# Side-chain replacements in a minibinder against a Dictyobacter WXG100 protein

The target was a WXG100 family type VII secretion target from Dictyobacter.

Target sequence: MSSASNTPVTATAAGGSINITDLGGLHYSLNQLLRIQGELQSLIDHDLPMLNNALTASVNGTTVNAYINNYSTWLHAVTSVSSDMQALFNYLNPIVAAVDNTLGY

Starting binder sequence: MNFSKKKIRNLYRKGVVQLSVILGIDDPEEVAEYVESSDDPDDPDDPDDPDDPDVIQAIIGIKLLKPVKVIKKILDIIDD

Co-folded model of the target and the binder:
Amino acid sequence: MSSASNTPVTATAAGGSINITDLGGLHYSLNQLLRIQGELQSLIDHDLPMLNNALTASVNGTTVNAYINNYSTWLHAVTSVSSDMQALFNYLNPIVAAVDNTLGY
Amino acid sequence: MNFSKKKIRNLYRKGVVQLSVILGIDDPEEVAEYVESSDDPDDPDDPDDPDDPDVIQAIIGIKLLKPVKVIKKILDIIDD
Repeated sequence: MSSASNTPVTATAAGGSINITDLGGLHYSLNQLLRIQGELQSLIDHDLPMLNNALTASVNGTTVNAYINNYSTWLHAVTSVSSDMQALFNYLNPIVAAVDNTLGY
Repeated sequence: MNFSKKKIRNLYRKGVVQLSVILGIDDPEEVAEYVESSDDPDDPDDPDDPDDPDVIQAIIGIKLLKPVKVIKKILDIIDD
């Protein structure tokens, strides 16, 4: 059975108002955000270093050197996104909790 | 602390830029179209196991796609 409907919600937080067009969808998306951030962090902490070590140990030459030179840039990119996802969750989760509390949920 | 949809929009745009870097696509608008092409932010993957080790960059880009899509969906749910 589906949760709360598509009814828009307006709430006041930190000196401003927030319009949420789909509160149930926002809850779902915040939970996805947290889970997917964890998956991305695991890629950063485990999968990418393992792949990089395997490639640099097994292959030499111009192609591998181009990969090695770009690896740091790519790692920075995914790390930046992972950090931003965590910041976004930390930013929105208390606001949504306050909205739930105001509505009696 | 003040809520700002602009902060969320900025995080999305940063994500699109990072995805474009990994995919090797110079135009972030092309990447944004790719991000927006899916109906569901978490469609079931069609996991054809990649047998092509030469596509490491594309695989990393695919792994960043879900993060950027979920940020976009959150941005769209919140209206100011």

All structures and effects came from computational prediction, and none was measured in the lab.

## Helix 3 and the loops

The first variant, N2→Q + L64→E, came out far behind the starting design in the prediction. Binder N2 had hydrogen-bonded through its backbone to target Y91, while L64, on helix 3, had rested against target L40, V78 and V81. The variant could not be placed reliably. Burying a carboxylate in that hydrophobic patch was the likely problem, although the replacements were not separated. The starting design remained the reference, the best so far.

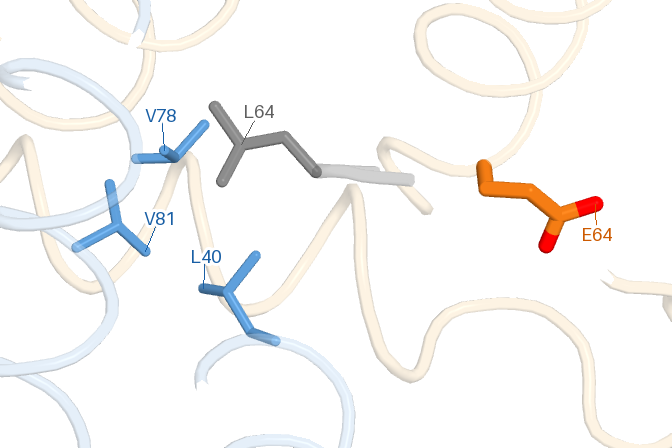
L64→E laid onto the reference pose near target L40, V78 and V81, with the old side chain gray, the new one orange and target residues blue. The close-ups each come from a single predicted structure, whose polar contacts are dashed; only those that persist from model to model count as bonds in the text.

S4→T + Q57→K came out level with the reference and was not kept. In the binder's N-terminal loop, T4 hydrogen-bonded to target Y91 and touched target I18, but neighboring F3 lost its packing on target I18, Y91 and I95, possibly an even trade. On helix 3, K57 lay against target W74 as the glutamine had.

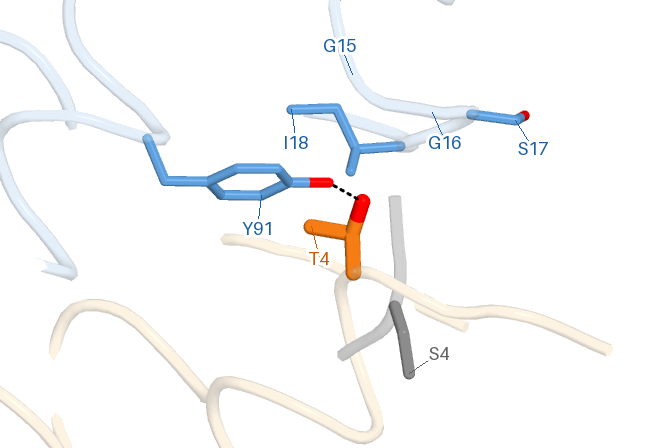
S4→T beside target G15 to I18 and Y91.

P41→N + Q57→W left the prediction essentially unchanged and was set aside. Binder loop residue 41 gave up a marginal contact with target Q32, and W57 did not settle against target W74. Neither original contact appeared essential.

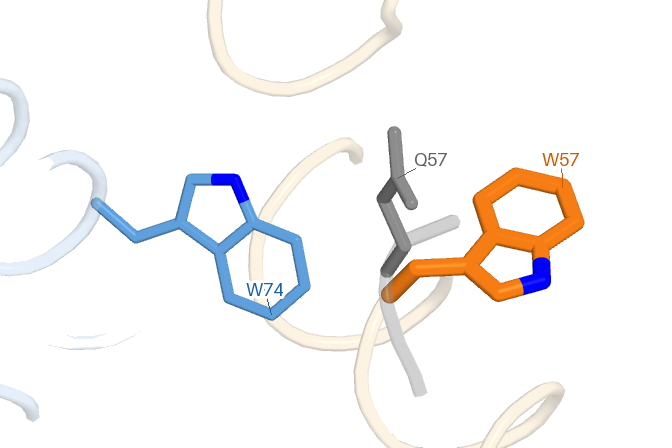
Q57→W with target W74.

## The central hydrophobic patch

Q18→R + L64→R + K66→F was predicted to destabilize the complex severely, leaving no dependable binding geometry. On helix 1, Q18 had packed against target A77 and V81, and on helix 3, K66 had lain along target I36. Arginine at 64 again directed a charge toward nonpolar side chains, a plausible cause, though either companion replacement could have contributed.

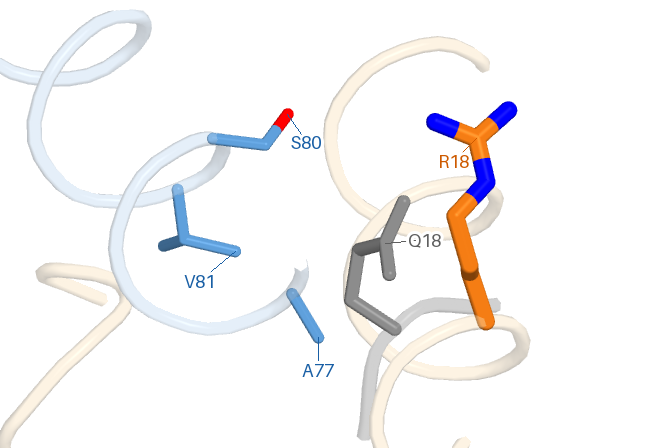
Q18→R laid onto the reference pose near target A77, S80 and V81.

L64→H + D79→P also fell far behind in the prediction, with an uncertain placement. Near the binder's C-terminus, D79 had shared a backbone hydrogen bond with target strand residue N19. Proline lacks an amide hydrogen and could have disrupted that pairing, while histidine is a polar substitute for leucine. All three variants lacking L64 had fared poorly, which implicated the position without isolating it.

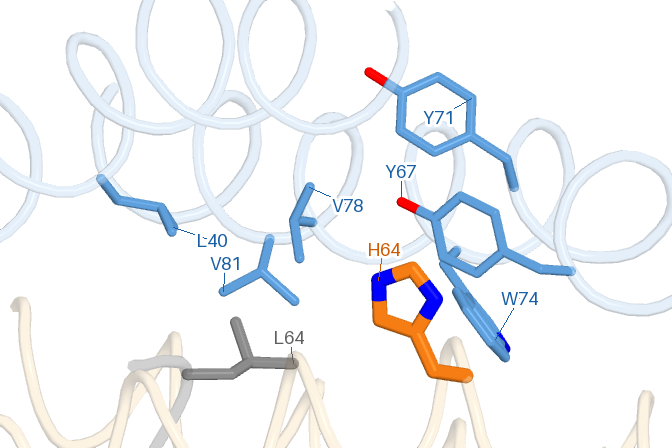
L64→H laid onto the reference pose near target L40, W74, V78 and V81.

## The chain ends and helix 1

M1→Q came out ahead in the prediction and became the reference. Binder M1 had grazed target A14 and Y91, whereas Q1 only brushed A14. These faint contacts did not explain the gain.

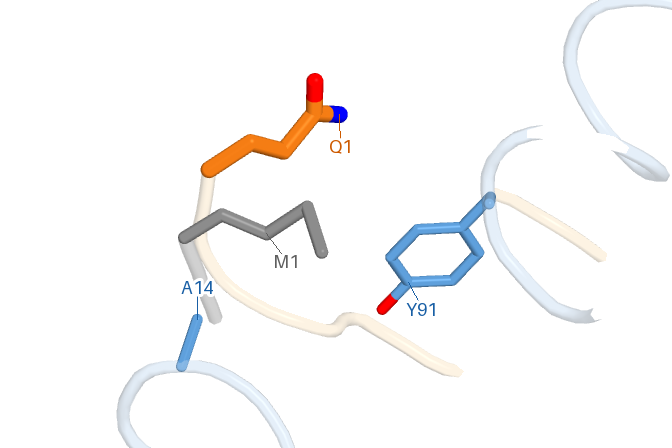
M1→Q with target A14 and Y91.

D51→G + I77→N was predicted to destabilize the complex and was dropped. Binder loop residue 51 lost glancing contacts with target L55 and S58. At the end of helix 3, N77 kept the backbone bonds to target T21 and added a hydrogen bond to the backbone of target G25, but no longer packed against target D22. The binder's N-terminal loop also lost contacts. The new bond may not have repaid the loss of a hydrophobic side chain, or glycine may have loosened its loop.

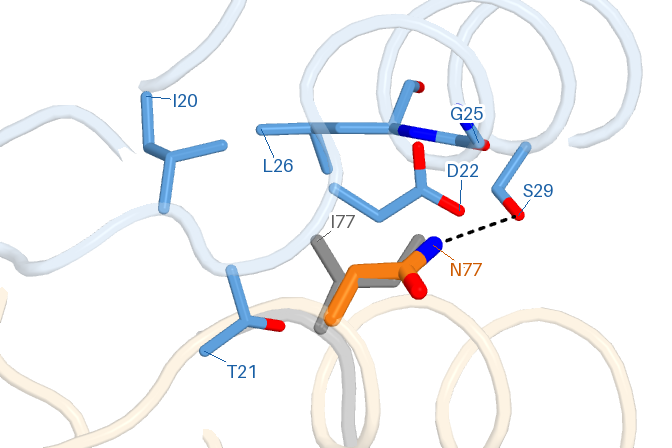
I77→N among target T21, D22, G25 and L26.

Q18→N + D79→N was predicted to stabilize the complex, and both replacements entered the reference. The shorter amide at binder position 18 stayed against target A77 and V81 and gained a hydrogen bond to target S80. Binder N79 preserved the backbone pairing with target N19, while adjacent I78 shifted from target L92 to I20. The bond to S80 offered one explanation, but this variant alone could not assign credit.

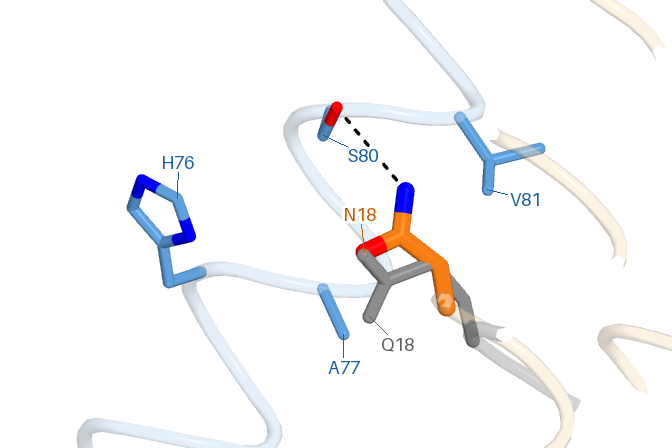
Q18→N with target H76, A77, S80 and V81.

With N2→H + I77→L, the prediction hardly moved, and the reference stood. Binder H2 bonded to the backbone of target G15 in place of the earlier link to target Y91. Binder L77 retained one backbone bond to target T21 and the packing on target L26, suggesting that another aliphatic residue could serve there.

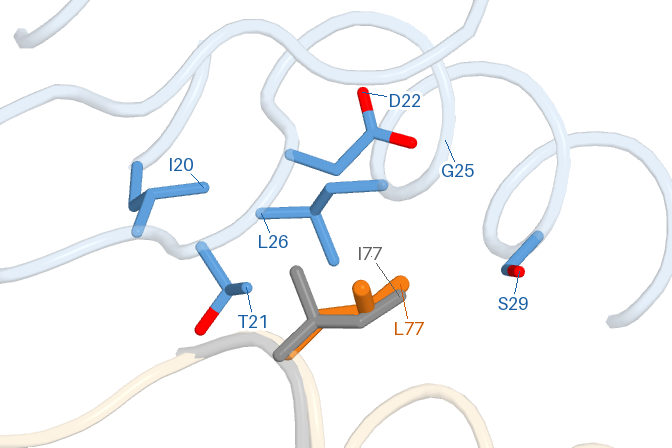
I77→L near target T21, D22 and L26.

The reversion N18→Q came out far behind in the prediction. Binder Q18 still touched target A77 and V81 but lost the hydrogen bond to target S80. This single replacement showed that asparagine mattered in this background, probably because its shorter reach positioned the amide for the serine hydroxyl.

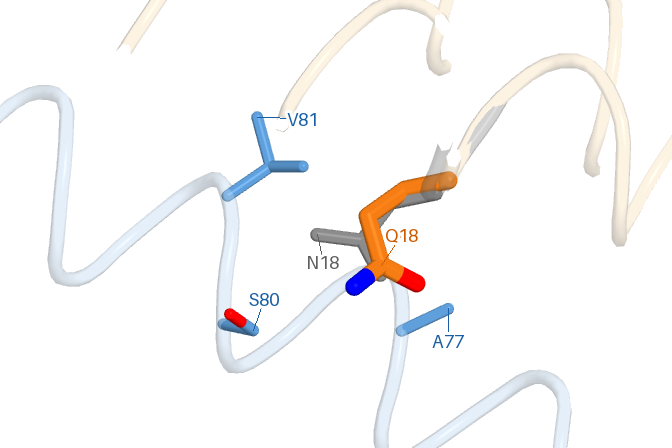
N18→Q facing target A77, S80 and V81.

N18→Q + D46→E was likewise predicted to destabilize the complex strongly. The bond to target S80 disappeared again, and binder L64 lost contact with target V78. Binder loop residue D46 had sat near the like-charged target D47, whereas E46 made no lasting contact. Any relief of repulsion evidently did not offset the reversion.

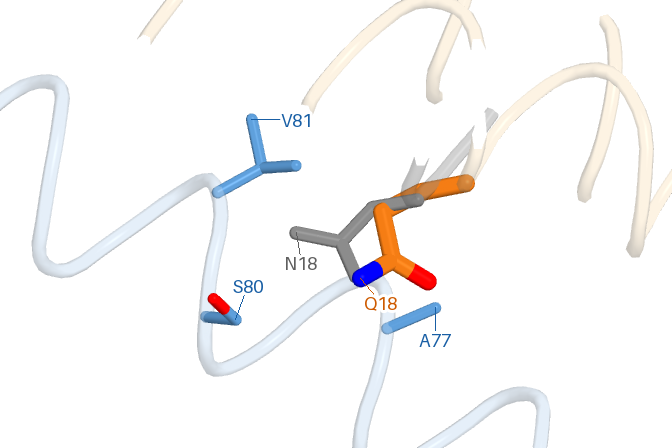
N18→Q beside target A77, S80 and V81.

K7→L + D46→E finished far behind the reference in the prediction. On helix 1, L7 lay against target Y91 as the lysine had, and E46 again stayed clear of the target. Elsewhere, binder F3 lost target L92 and I95, binder I78 traded target I18 for L92, and binder K66 approached the like-charged target R35. Those shifts may have caused the loss, but neither replacement was tested alone.

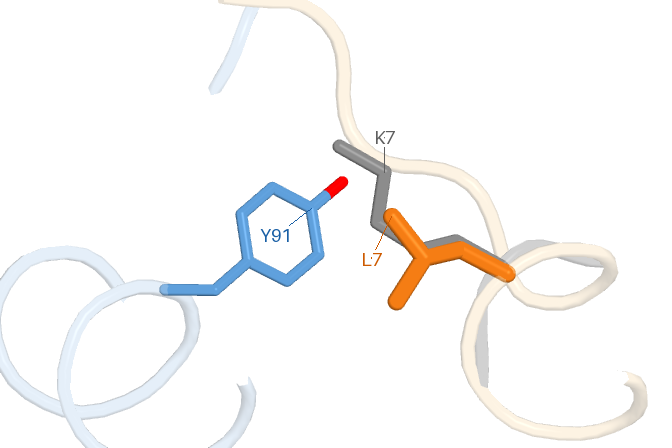
K7→L against target Y91.

## Helix 3 and its flanking contacts

N18→Q + P67→A + V70→I came out ahead in the prediction, and all three replacements were carried forward. On helix 3, V70 had touched target Q32 and L33, and the larger I70 also reached target S29 and I36. Binder A67 kept contact with target M85 but gave up I36 and L40. Binder Q18 packed against target S80 without the hydrogen bond, while binder P53 gained target L51 and W74.

Because the reversion alone had been so costly, the helix 3 pair probably compensated for it or changed what position 18 needed. Removing a mid-helix proline may have improved the helix geometry, and isoleucine may have filled more space, but their shares remained unresolved.

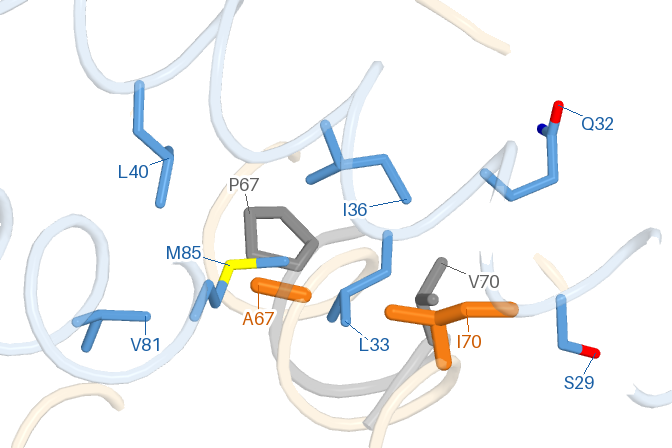
V70→I + P67→A with target S29, Q32, L33, I36, L40 and M85.

S4→T tied with the new reference in the prediction and was not adopted. Binder position 4 lost its backbone bond to target Y91, and neighboring F3 moved from target I18 to L88. This end of the binder again seemed able to rearrange at little cost.

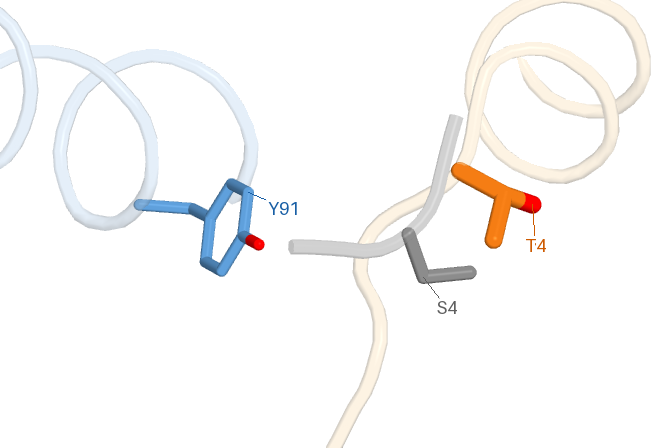
S4→T with target Y91.

I77→L alone made no appreciable predicted difference, so isoleucine stayed. Leucine lost one hydrogen bond to target T21 but kept the backbone pairing and still covered target D22, G25 and L26. The branching of the side chain appeared unimportant here.

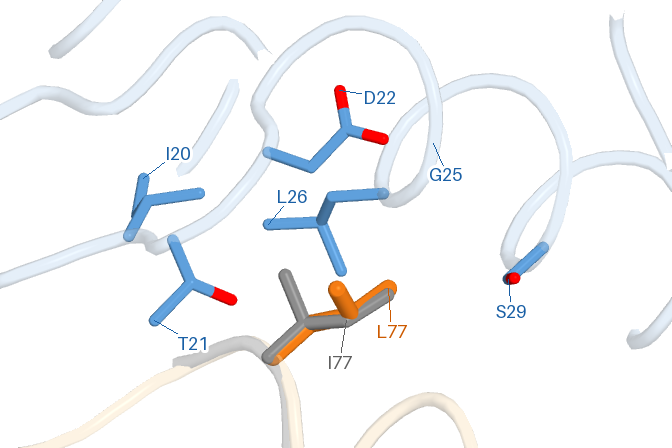
I77→L against target T21, D22, G25 and L26.

I56→L + I70→V + I77→L came out behind in the prediction. Early in helix 3, L56 touched target L48 as well as L51, while binder V70 and L77 kept their predecessors' partners, so the contacts offered no clear explanation. Since I77→L alone had been neutral, suspicion fell on the altered shape at 56, the smaller side chain at 70, or the combination.

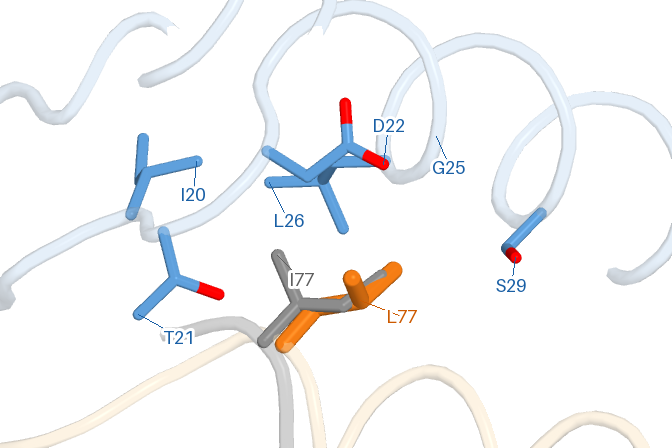
I77→L beside target T21, D22, G25 and L26.

## The whole interface

The best design carried M1→Q + P67→A + V70→I + D79→N, with position 18 back at glutamine. It came out far ahead of the start in the prediction, with a confidently modelled interface.

Final binder sequence: QNFSKKKIRNLYRKGVVQLSVILGIDDPEEVAEYVESSDDPDDPDDPDDPDDPDVIQAIIGIKLLKAVKIIKKILDIIND

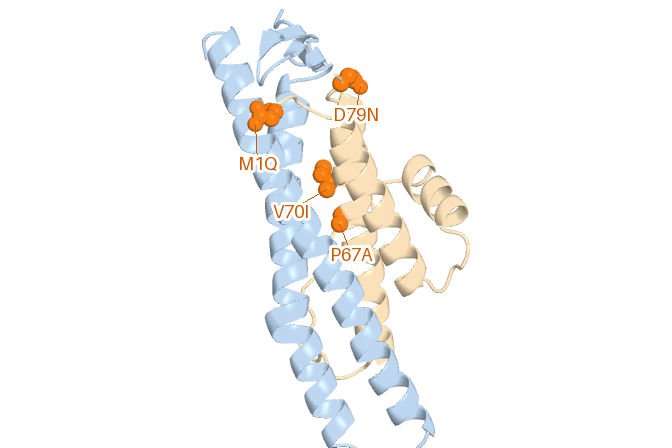
The final complex, with the target pale blue, the binder pale orange and side chains that differ from the start as orange spheres.

Against this target, the predictions favored an aliphatic face on binder helix 3: I60 against target L48, W74 and V78, L64 against target L40 and V81, and I74 against target L26 and L33. Alanine at 67 and isoleucine at 70 were favored together, and either isoleucine or leucine suited 77. Helix 1 added I8 and L11 against target L88, and a salt bridge from K14 to target D84. The backbone at binder positions 77 and 79 paired with target T21 and N19. Binder position 18 suited a neutral amide near target S80, with asparagine strongly preferred while P67 and V70 were present. Glutamine was favored over methionine at position 1 for no evident reason, and positions 2, 4, 41 and 57 tolerated change.

The predictions argued most consistently against charged or polar residues at binder position 64. Proline at 79, asparagine at 77 and leucine at 7 also warranted caution, although all of these warnings came from variants with several replacements.